The target is a LytTr DNA-binding domain-containing protein from Larkinella.

Target sequence: MKEKPQPRWPALITPELTHLSSCDNYTYLHYKDGSKKLMSRTLKDWQQRLPHFLRIGRRFLVAPDHITGWSDDYTTGYINHQPFKVSRRAAGMLRKEGPTSTLYRFKNQRL

Starting antibody Fv: VH: QITLKESGPTLVKPTQTLTLTCTFSGFLVSSLRFLVSWIRQPPGKALEWLALIRAFNTQWNNPSLKSRLTVTKDTSKNQVVLTMTNMDPVDTATYYCARYDPYPNFDYWGQGTLVTVSS VL: DIQMTQSPSSLSTSVGDRVTITCRASQGDDDEFAWYQQKPGKAPKLLIYEASSLASGVASRFSGSGSGTDFTFTISSLQPEDVATYFCQQNDVGTWTFGQGTKLEIK

Folding the sequences together gives this model.
């Protein structure tokens, strides 16, 4: 019987990773196919490692490329039609700057 | 076409504050995806990362220089500004701005601007 | 903190030769690794990211490999236009560090 080495954390960071969510002192890594993996690091630790992921709410780090839409007031964002709550501060900045100033394909694209 | 261009003074006296501006074309400084970094290279020496800034003013700063660095963005002008206090001759370097995304890393760079710190 | 030791510091070889440059990080836990080419008076040009992925528009003679703390950059068949300085770069938990460079020349 052969034991396969556990994948290192950088190998878990693929283009299919859509968002991370907090679970007490643990973090779920969520993938585009609906699968998820539970990791012992906190969301704060993951934020340090993933500068390209966006901390919009207390419980979420989101890959901007996987955001599929926003509510009209920017208080809710969507990943594959799944809602995530946008913090009051982040929603205010999004209203001021607009998603067209951030990712030119998200606000005006329908899935 | 994506371009970055550094601008600011080329000569600064010791103890003065340096202010450099990076102006972007072909992408927006307000992007949720892309980040902007300042990186310097002393003559004949290795590149040294200074800072990285993204949407919502989240920043990563080189710990050895953190107390001296301020990075801000001006979305109306599509610019990022580096301010570095208490300049010293050892800070003489070519200063670059660069776009960052983990895939494919620092993919677009400005041409750089040489800043000399001397009396 | 993180130090990148790049070897050799300079290299002189012939057109058509295989070139190998190594980079060792003093510490790291499998963070991102990249290789850059820099010609005099120019900004660095990204060649390799994620240790082994070829950047867009980069010739296939360039390659990279490695993991952990030991990384290798290879030019399979040196061309005259490859004369430059080559740098490795690591991201270790939000800190970006560059190697001191390898100056490549043709004899």
């Amino acid at each position: 019987m052969k034991e396969k080495p556990q994948p290192r954390w950088p190998a878990l960071i693929t283009p299919e990773l859509t968002h991370l969510s907090s679970c007490d002192n643990y973090t779920y890594l969520h993938y585009k196919d609906g699968s998820k993996k539970l990791m012992s690091r906190t969301l704060k630790d993951w934020q340090q490692r993933l500068p390209h992921f966006l901390r919009i709410g207390r419980r979420f780090l989101v890959a901007p490329d996987h955001i599929t839409g926003w509510s009209d007031d920017y208080t809710t964002g969507y990943i594959n039609h799944q809602p995530f709550k946008v913090s009051r501060r982040a929603a205010g900045m999004l209203r001021k700057e607009g998603p067209t100033s951030t990712l030119y394909r998200f606000k005006n694209q329908r899935l | 076409q994506i371009t970055l261009k550094e601008s600011g003074p080329t000569l600064v006296k010791p103890t003065q504050t340096l202010t450099l501006t990076c102006t972007f074309s072909g992408f927006l400084v307000s992007s949720l995806r892309f980040l902007v970094s300042w990186i310097r290279q002393p003559p004949g020496k290795a590149l040294e990362w200074l800072a990285l800034i993204r949407a919502f003013n989240t920043q990563w700063n080189n710990p050895s220089l953190k107390s001296r660095l301020t990075v801000t963005k001006d979305t109306s002008k599509n610019q990022v500004v580096l301010t570095m206090t208490n300049m010293d001759p050892v800070d003489t370097a070519t200063y670059y701005c660069a776009r960052y995304d983990p895939y494919p890393n620092f993919d677009y760079w400005g041409q750089g601007t040489l800043v000399t710190v001397s009396s | 903190d993180i130090q990148m030791t790049q070897s050799p510091s300079s290299l002189s070889t012939s057109v058509g030769d295989r070139v190998t440059i190594t980079c060792r990080a003093s510490q790291g836990d499998d963070d991102e690794f990249a290789w850059y080419q820099q010609k005099p008076g120019k900004a660095p040009k990204l060649l390799i990211y994620e240790a082994s992925s070829l950047a867009s528009g980069v010739a296939s003679r360039f390659s990279g490999s490695g993991s952990g703390t030991d990384f290798t950059f290879t030019i399979s068949s040196l061309q005259p236009e490859d004369v430059a300085t080559y740098f490795c770069q690591q991201n270790d938990v939000g800190t970006w560090t560059f190697g001191q460079g390898t100056k490549l020349e043709i004899k």

Every structure and outcome here is a model's prediction, and none comes from an experiment.

The first candidate combines VH p.Phe56Gln + VL p.Asp30Trp, in CDR-H2 and CDR-L1 (numbering is sequential along each chain). The starting design has no reliable pose, so its contacts are unknown. Relative to the start, the pair makes the predicted interaction weaker. The candidate cannot be placed either, and the two effects cannot be separated.

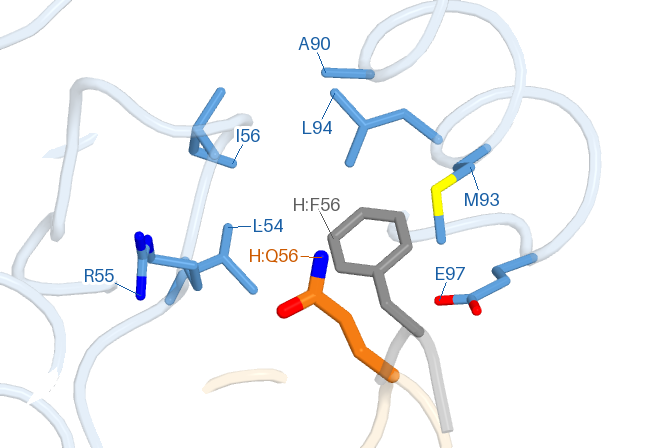
VH p.Phe56Gln near target Leu54, Ile56 and Met93, with the old side chain gray, the new one orange and target residues blue. These views use one predicted model apiece and draw its polar contacts as dashes; a bond that most other predictions lack is treated as absent in the text.

VH p.Arg54Met removes a positive charge from CDR-H2. The expected effect on affinity is detrimental. With the pose still unsettled, no contact explains why.

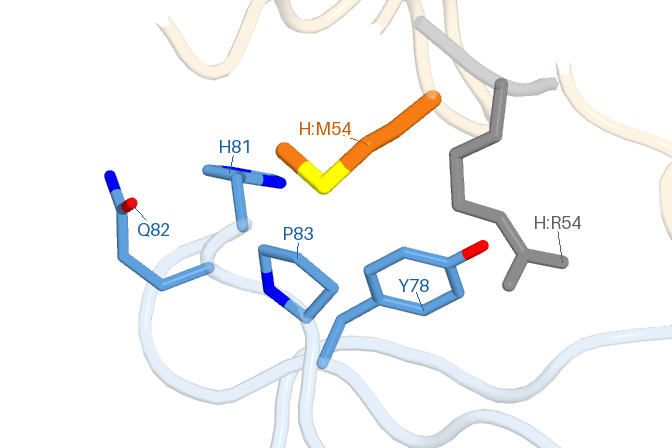
VH p.Arg54Met, superimposed, with target Tyr78, His81 and Gln82.

VH p.Leu32His puts a polar ring in place of an aliphatic side chain in CDR-H1. In this binder, it impairs predicted binding. The position may need hydrophobic character, though there is no dependable structure to check.

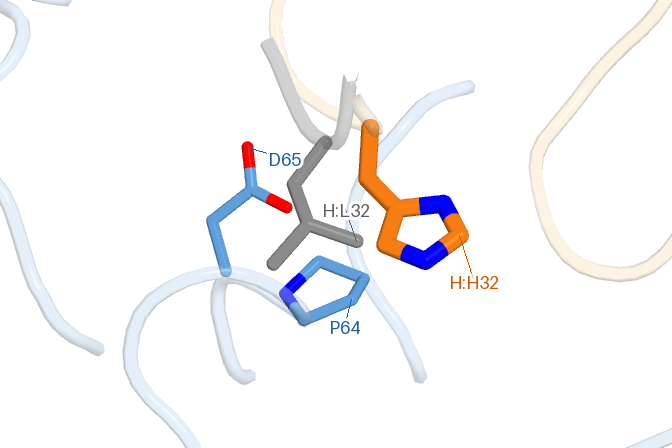
VH p.Leu32His, superimposed, with target Pro64 and Asp65.

Next door, VH p.Ser31Lys introduces a long, charged side chain. It seems to hurt modelled binding, and again the geometry is too uncertain to supply a reason.

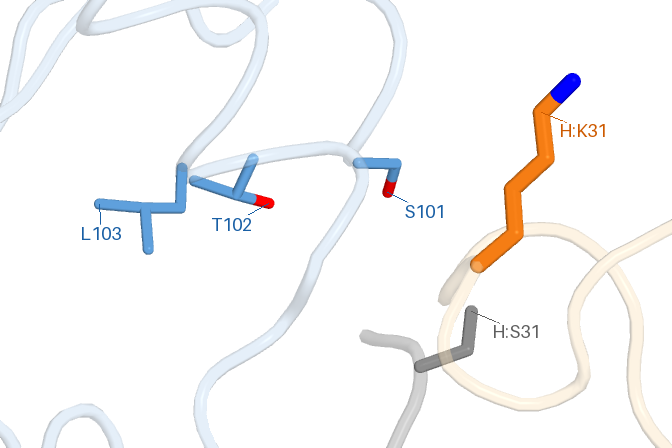
VH p.Ser31Lys with target Ser101, Thr102 and Leu103.

VH p.Arg54Phe replaces the CDR-H2 arginine with an aromatic ring. Relative to the running best, still the start, the predicted interaction is weaker. No clear pose emerges, but together with methionine this suggests that hydrophobic side chains suit the position poorly.

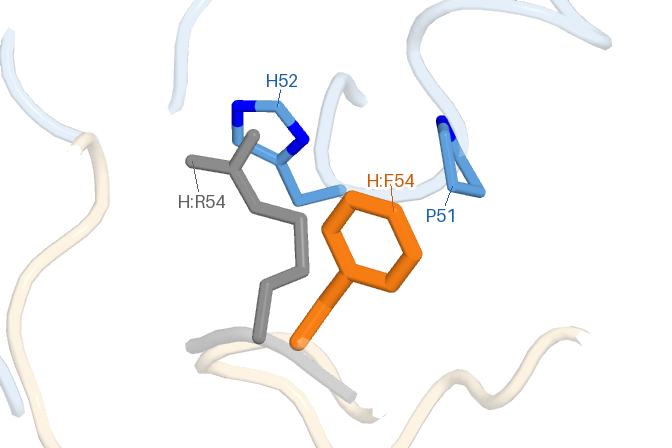
VH p.Arg54Phe, superimposed, with target Pro51 and His52.

VH p.Phe56Asp trades a ring in the same loop for a short acid. Its computed effect on affinity is detrimental. The contacts remain unresolved, so either the lost ring or the added charge could be responsible.

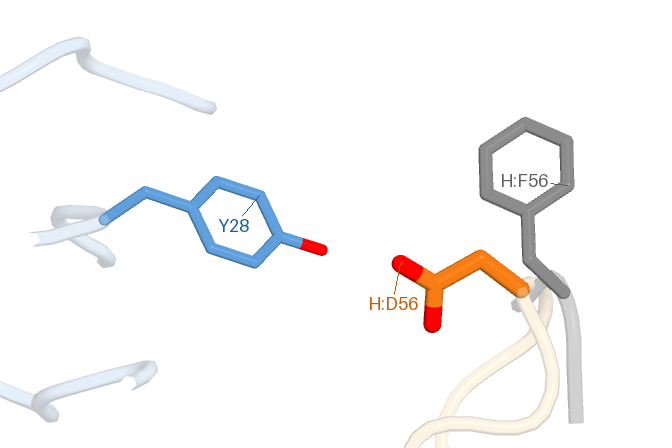
VH p.Phe56Asp, superimposed, with target Tyr28.

VH p.Ser31Asn + VH p.Thr58Gln turns hydroxyl side chains in CDR-H1 and CDR-H2 into amides. The pair improves predicted binding and becomes the running best.

The complex now has a credible pose. VH Asn31 only grazes target Thr100, whereas VH Gln58 lies against target Arg55 and hydrogen-bonds to its backbone. Glutamine's longer reach plausibly allows that bond, although neither mutation is tested alone.

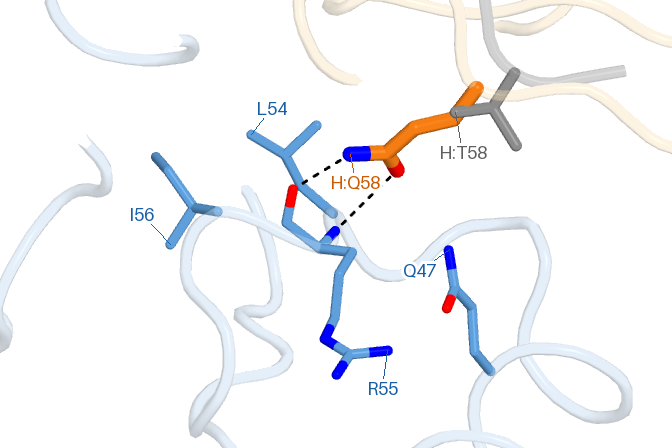
VH p.Thr58Gln with target Gln47, Leu54, Arg55 and Ile56.

VH p.Phe56Trp enlarges a ring that nestles among target Leu54, Ile56, Ala90, Met93 and Leu94. It seems to hurt predicted binding badly. The pose becomes unreliable, perhaps because this hydrophobic patch between strand and helix has too little room for an indole.

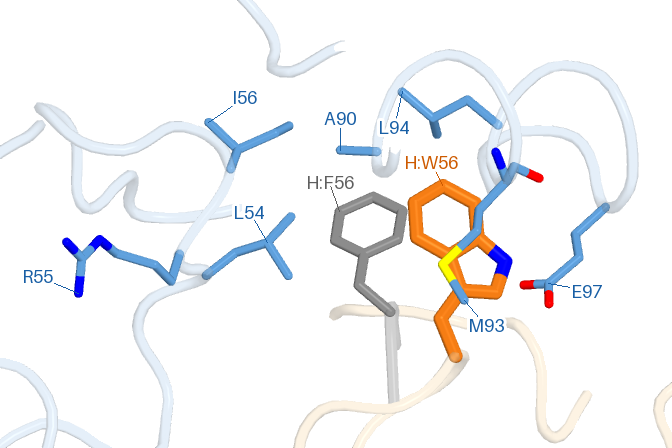
VH p.Phe56Trp, superimposed, with target Leu54, Ile56, Ala90, Met93 and Leu94.

VH p.Gly26Arg + VH p.Arg54Tyr changes a CDR-H1 glycine that brushes target Phe106, and an arginine that rests on target Leu54 while hydrogen-bonding to the backbone of target Pro51, His52 and Phe53. Relative to the running best, the modelled interaction is far weaker. No new contacts can be assigned. Losing those hydrogen bonds is a plausible cause, but replacing glycine could also strain its loop.

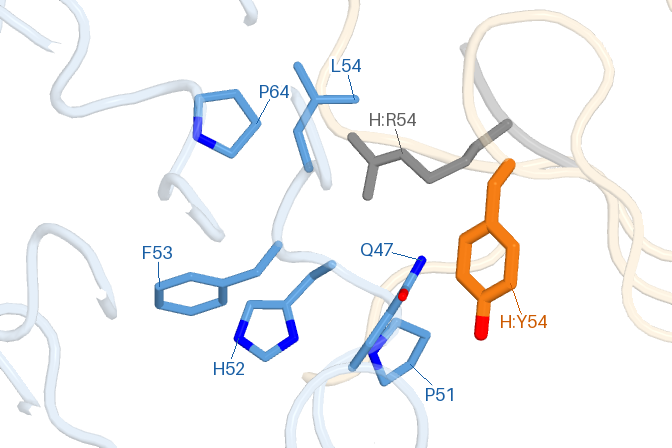
VH p.Arg54Tyr, superimposed, with target Pro51, His52, Phe53 and Leu54.

VL p.Asp29Asn neutralizes a CDR-L1 residue that has no persistent target contact. Essentially no effect on affinity is expected, and the mutation is not kept. The asparagine only skims target Pro10, consistent with a tolerant position at the rim.

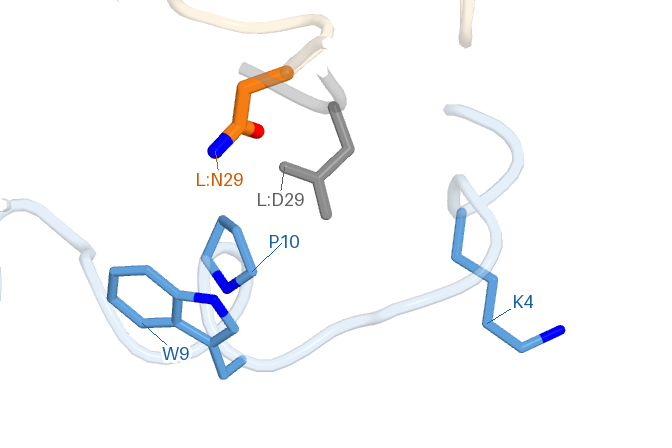
VL p.Asp29Asn with target Lys4, Trp9 and Pro10.

VH p.Asn31Gln + VH p.Trp60Ser lengthens the amide that grazes target Thr100 and removes a CDR-H2 indole that sits against target Pro51. Introduced together, they impair predicted binding, and the pose is no longer trustworthy. Proline packs well against aromatic faces, so the missing tryptophan is a reasonable suspect, though its effect is not isolated.

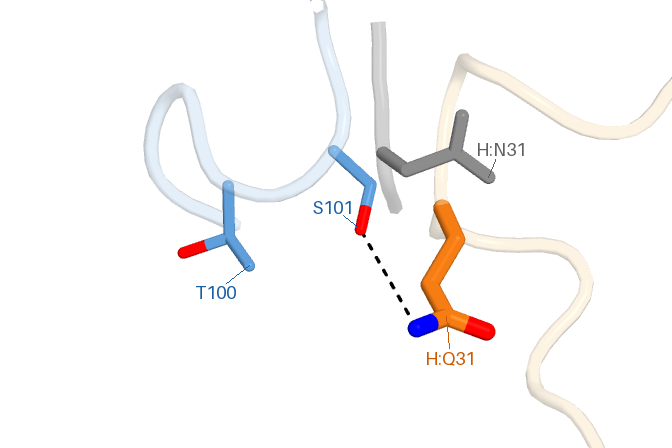
VH p.Asn31Gln with target Thr100 and Ser101.

VH p.Tyr100Ala trims a CDR-H3 ring that scarcely reaches target Pro51. It seems to help computed binding and joins the running best.

The alanine makes no lasting target contact. Elsewhere, VH Tyr103 now packs against target His52, while VH Arg33 loses its packing with target Asp65. The benefit is probably indirect, with less bulk letting the loop settle differently.

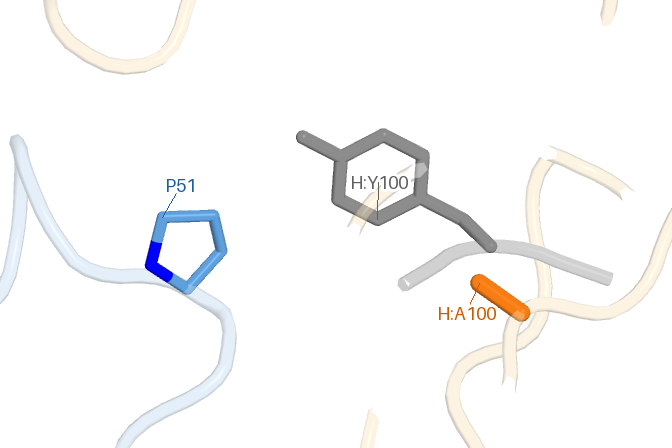
VH p.Tyr100Ala with target Pro51.

VH p.Leu32Phe + VH p.Arg54Val alters a leucine lying against target Leu54, Trp70 and Leu94, and the arginine that contacts target Leu54 and bonds to the backbone of target Pro51. The predicted interaction is much weaker than that of the running best, with no convincing pose. Valine's side chain cannot hydrogen-bond and phenylalanine may crowd its neighbors, so either could contribute.

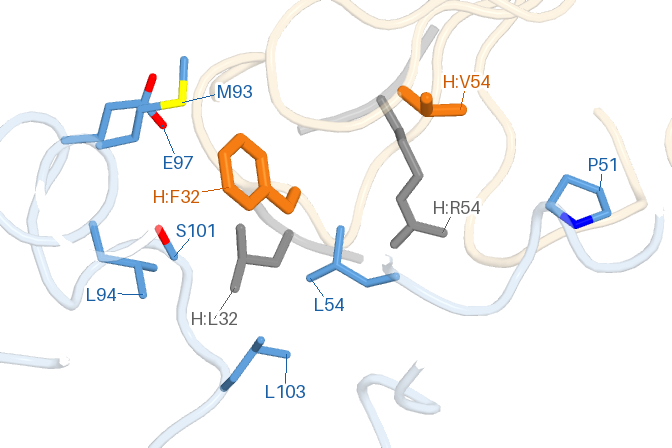
VH p.Leu32Phe + VH p.Arg54Val, superimposed, with target Pro51, Leu54, Leu94 and Leu103.

VH p.Phe56Leu + VH p.Gln58Glu replaces both the ring in the target's hydrophobic patch and the amide bonded to target Arg55. The expected effect on affinity is strongly detrimental, and the binder's placement becomes uncertain. Leucine may underfill the patch. Glutamate might look attractive beside arginine, but the existing bond is to the backbone, and a carboxylate cannot donate a hydrogen bond as an amide can.

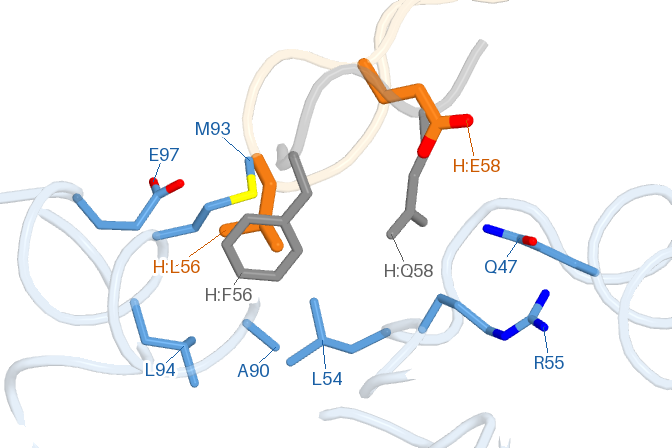
VH p.Phe56Leu + VH p.Gln58Glu with target Leu54, Arg55, Met93 and Leu94.

VH p.Asn31Thr + VH p.Phe56Tyr changes a residue lightly touching target Thr100, Ser101 and Thr102, and adds a hydroxyl to the ring in the hydrophobic patch. In this binder, the pair severely impairs modelled binding and leaves the contacts undefined. Burying an unpaired hydroxyl could be costly, although a role for the threonine cannot be excluded.

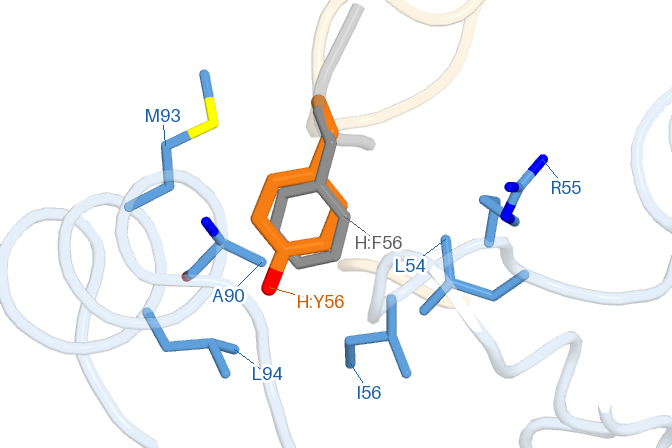
VH p.Phe56Tyr, superimposed, with target Leu54, Ile56, Ala90, Met93 and Leu94.

VH p.Arg54Asn shortens and neutralizes the residue that leans on target Leu54 and bonds to the backbone of target Pro51. It seems to help predicted binding greatly and is carried forward.

Asparagine keeps the backbone bond. VH Leu35 gains packing with target His52, VH Tyr103 with target Pro51, and framework VH Thr75 hydrogen-bonds to target Glu97. In exchange, packing is lost between VH Leu32 and target Leu94, and between VL Trp96 and target Pro51. A compact polar residue may let its neighbors seat better while still satisfying the backbone. That would also fit the poorer candidates carrying methionine, phenylalanine, tyrosine or valine here, none of which is both small and polar.

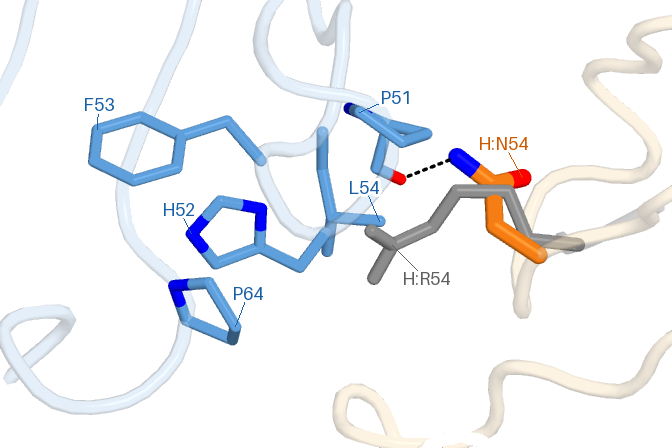
VH p.Arg54Asn with target Pro51, His52, Phe53 and Leu54.

VH p.Ala55Pro alters a CDR-H2 residue in glancing contact with target Leu54, Met93 and Glu97. Relative to the running best, it makes the computed interaction far weaker. No reliable pose remains. Proline restricts the backbone and removes its amide hydrogen, which may distort the turn presenting VH Asn54 and VH Phe56.

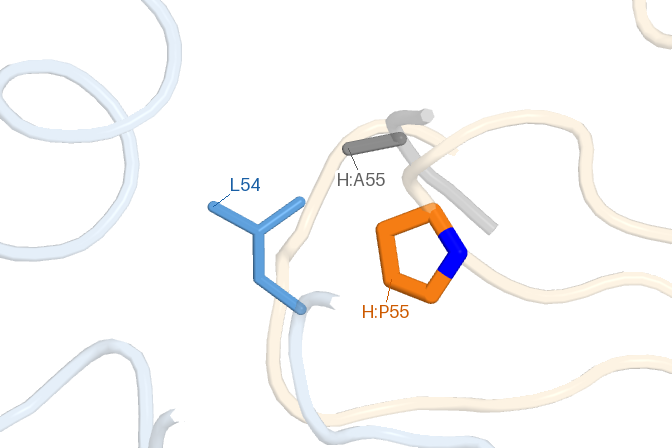
VH p.Ala55Pro with target Leu54.

VL p.Asp29Gln replaces an aspartate that now packs against target Arg8 and forms a salt bridge with it. No appreciable effect on affinity is expected, so aspartate stays. Glutamine merely brushes target Arg8 and Pro10, suggesting that the salt bridge is worth little, as is common for exposed ion pairs.

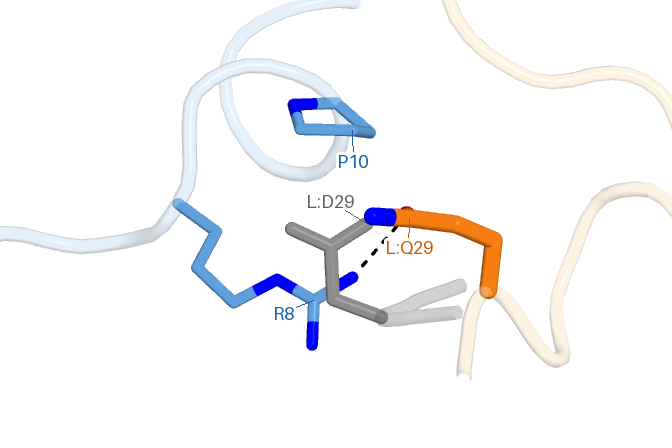
VL p.Asp29Gln, superimposed, with target Arg8 and Pro10.

The best design overall carries VH p.Ser31Asn + VH p.Arg54Asn + VH p.Thr58Gln + VH p.Tyr100Ala. It is predicted to bind far better than the start, with moderate confidence in its interface.

Its sequence: VH: QITLKESGPTLVKPTQTLTLTCTFSGFLVSNLRFLVSWIRQPPGKALEWLALINAFNQQWNNPSLKSRLTVTKDTSKNQVVLTMTNMDPVDTATYYCARADPYPNFDYWGQGTLVTVSS VL: DIQMTQSPSSLSTSVGDRVTITCRASQGDDDEFAWYQQKPGKAPKLLIYEASSLASGVASRFSGSGSGTDFTFTISSLQPEDVATYFCQQNDVGTWTFGQGTKLEIK

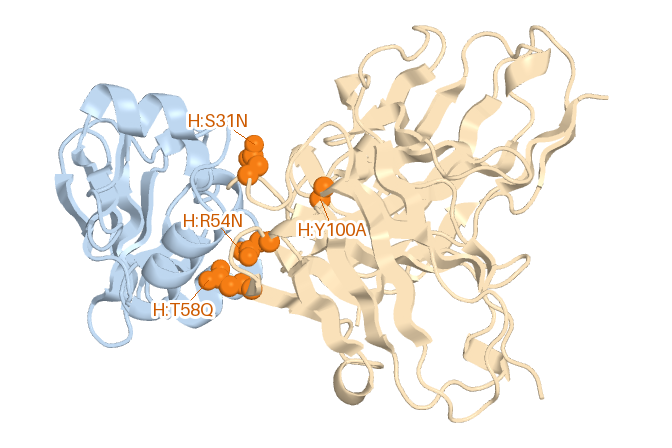
The whole final complex, with the target pale blue, the binder pale orange and side chains that differ from the start as orange spheres.

Against this target, the predictions favor an interface centered on CDR-H2. They prefer phenylalanine at VH 56 for the hydrophobic patch around target Leu54 and Met93, and a short amide at VH 54 for the backbone of target Pro51. Glutamine at VH 58, favored alongside VH Asn31, reaches the backbone of target Arg55. Around target Pro51 and His52, the modelled packing comes from leucines and aromatics at VH 35, 52, 60 and 103, with a small residue preferred at VH 100. VH Leu32 adds hydrophobic contact with target Leu54 and Leu103. Salt bridges link VH Arg33 to target Asp65 and VH Lys73 to target Glu97, but their value is untested, and the charge at VL 29 appears dispensable.

The predictions argue against tryptophan or aspartate at VH 56, bulky or hydrophobic residues at VH 54, proline at VH 55, histidine at VH 32 and lysine at VH 31. On the weaker evidence of paired mutations, they also discourage the other replacements tried for VH Phe56, an acid at VH 58 and removal of the ring of VH Trp60.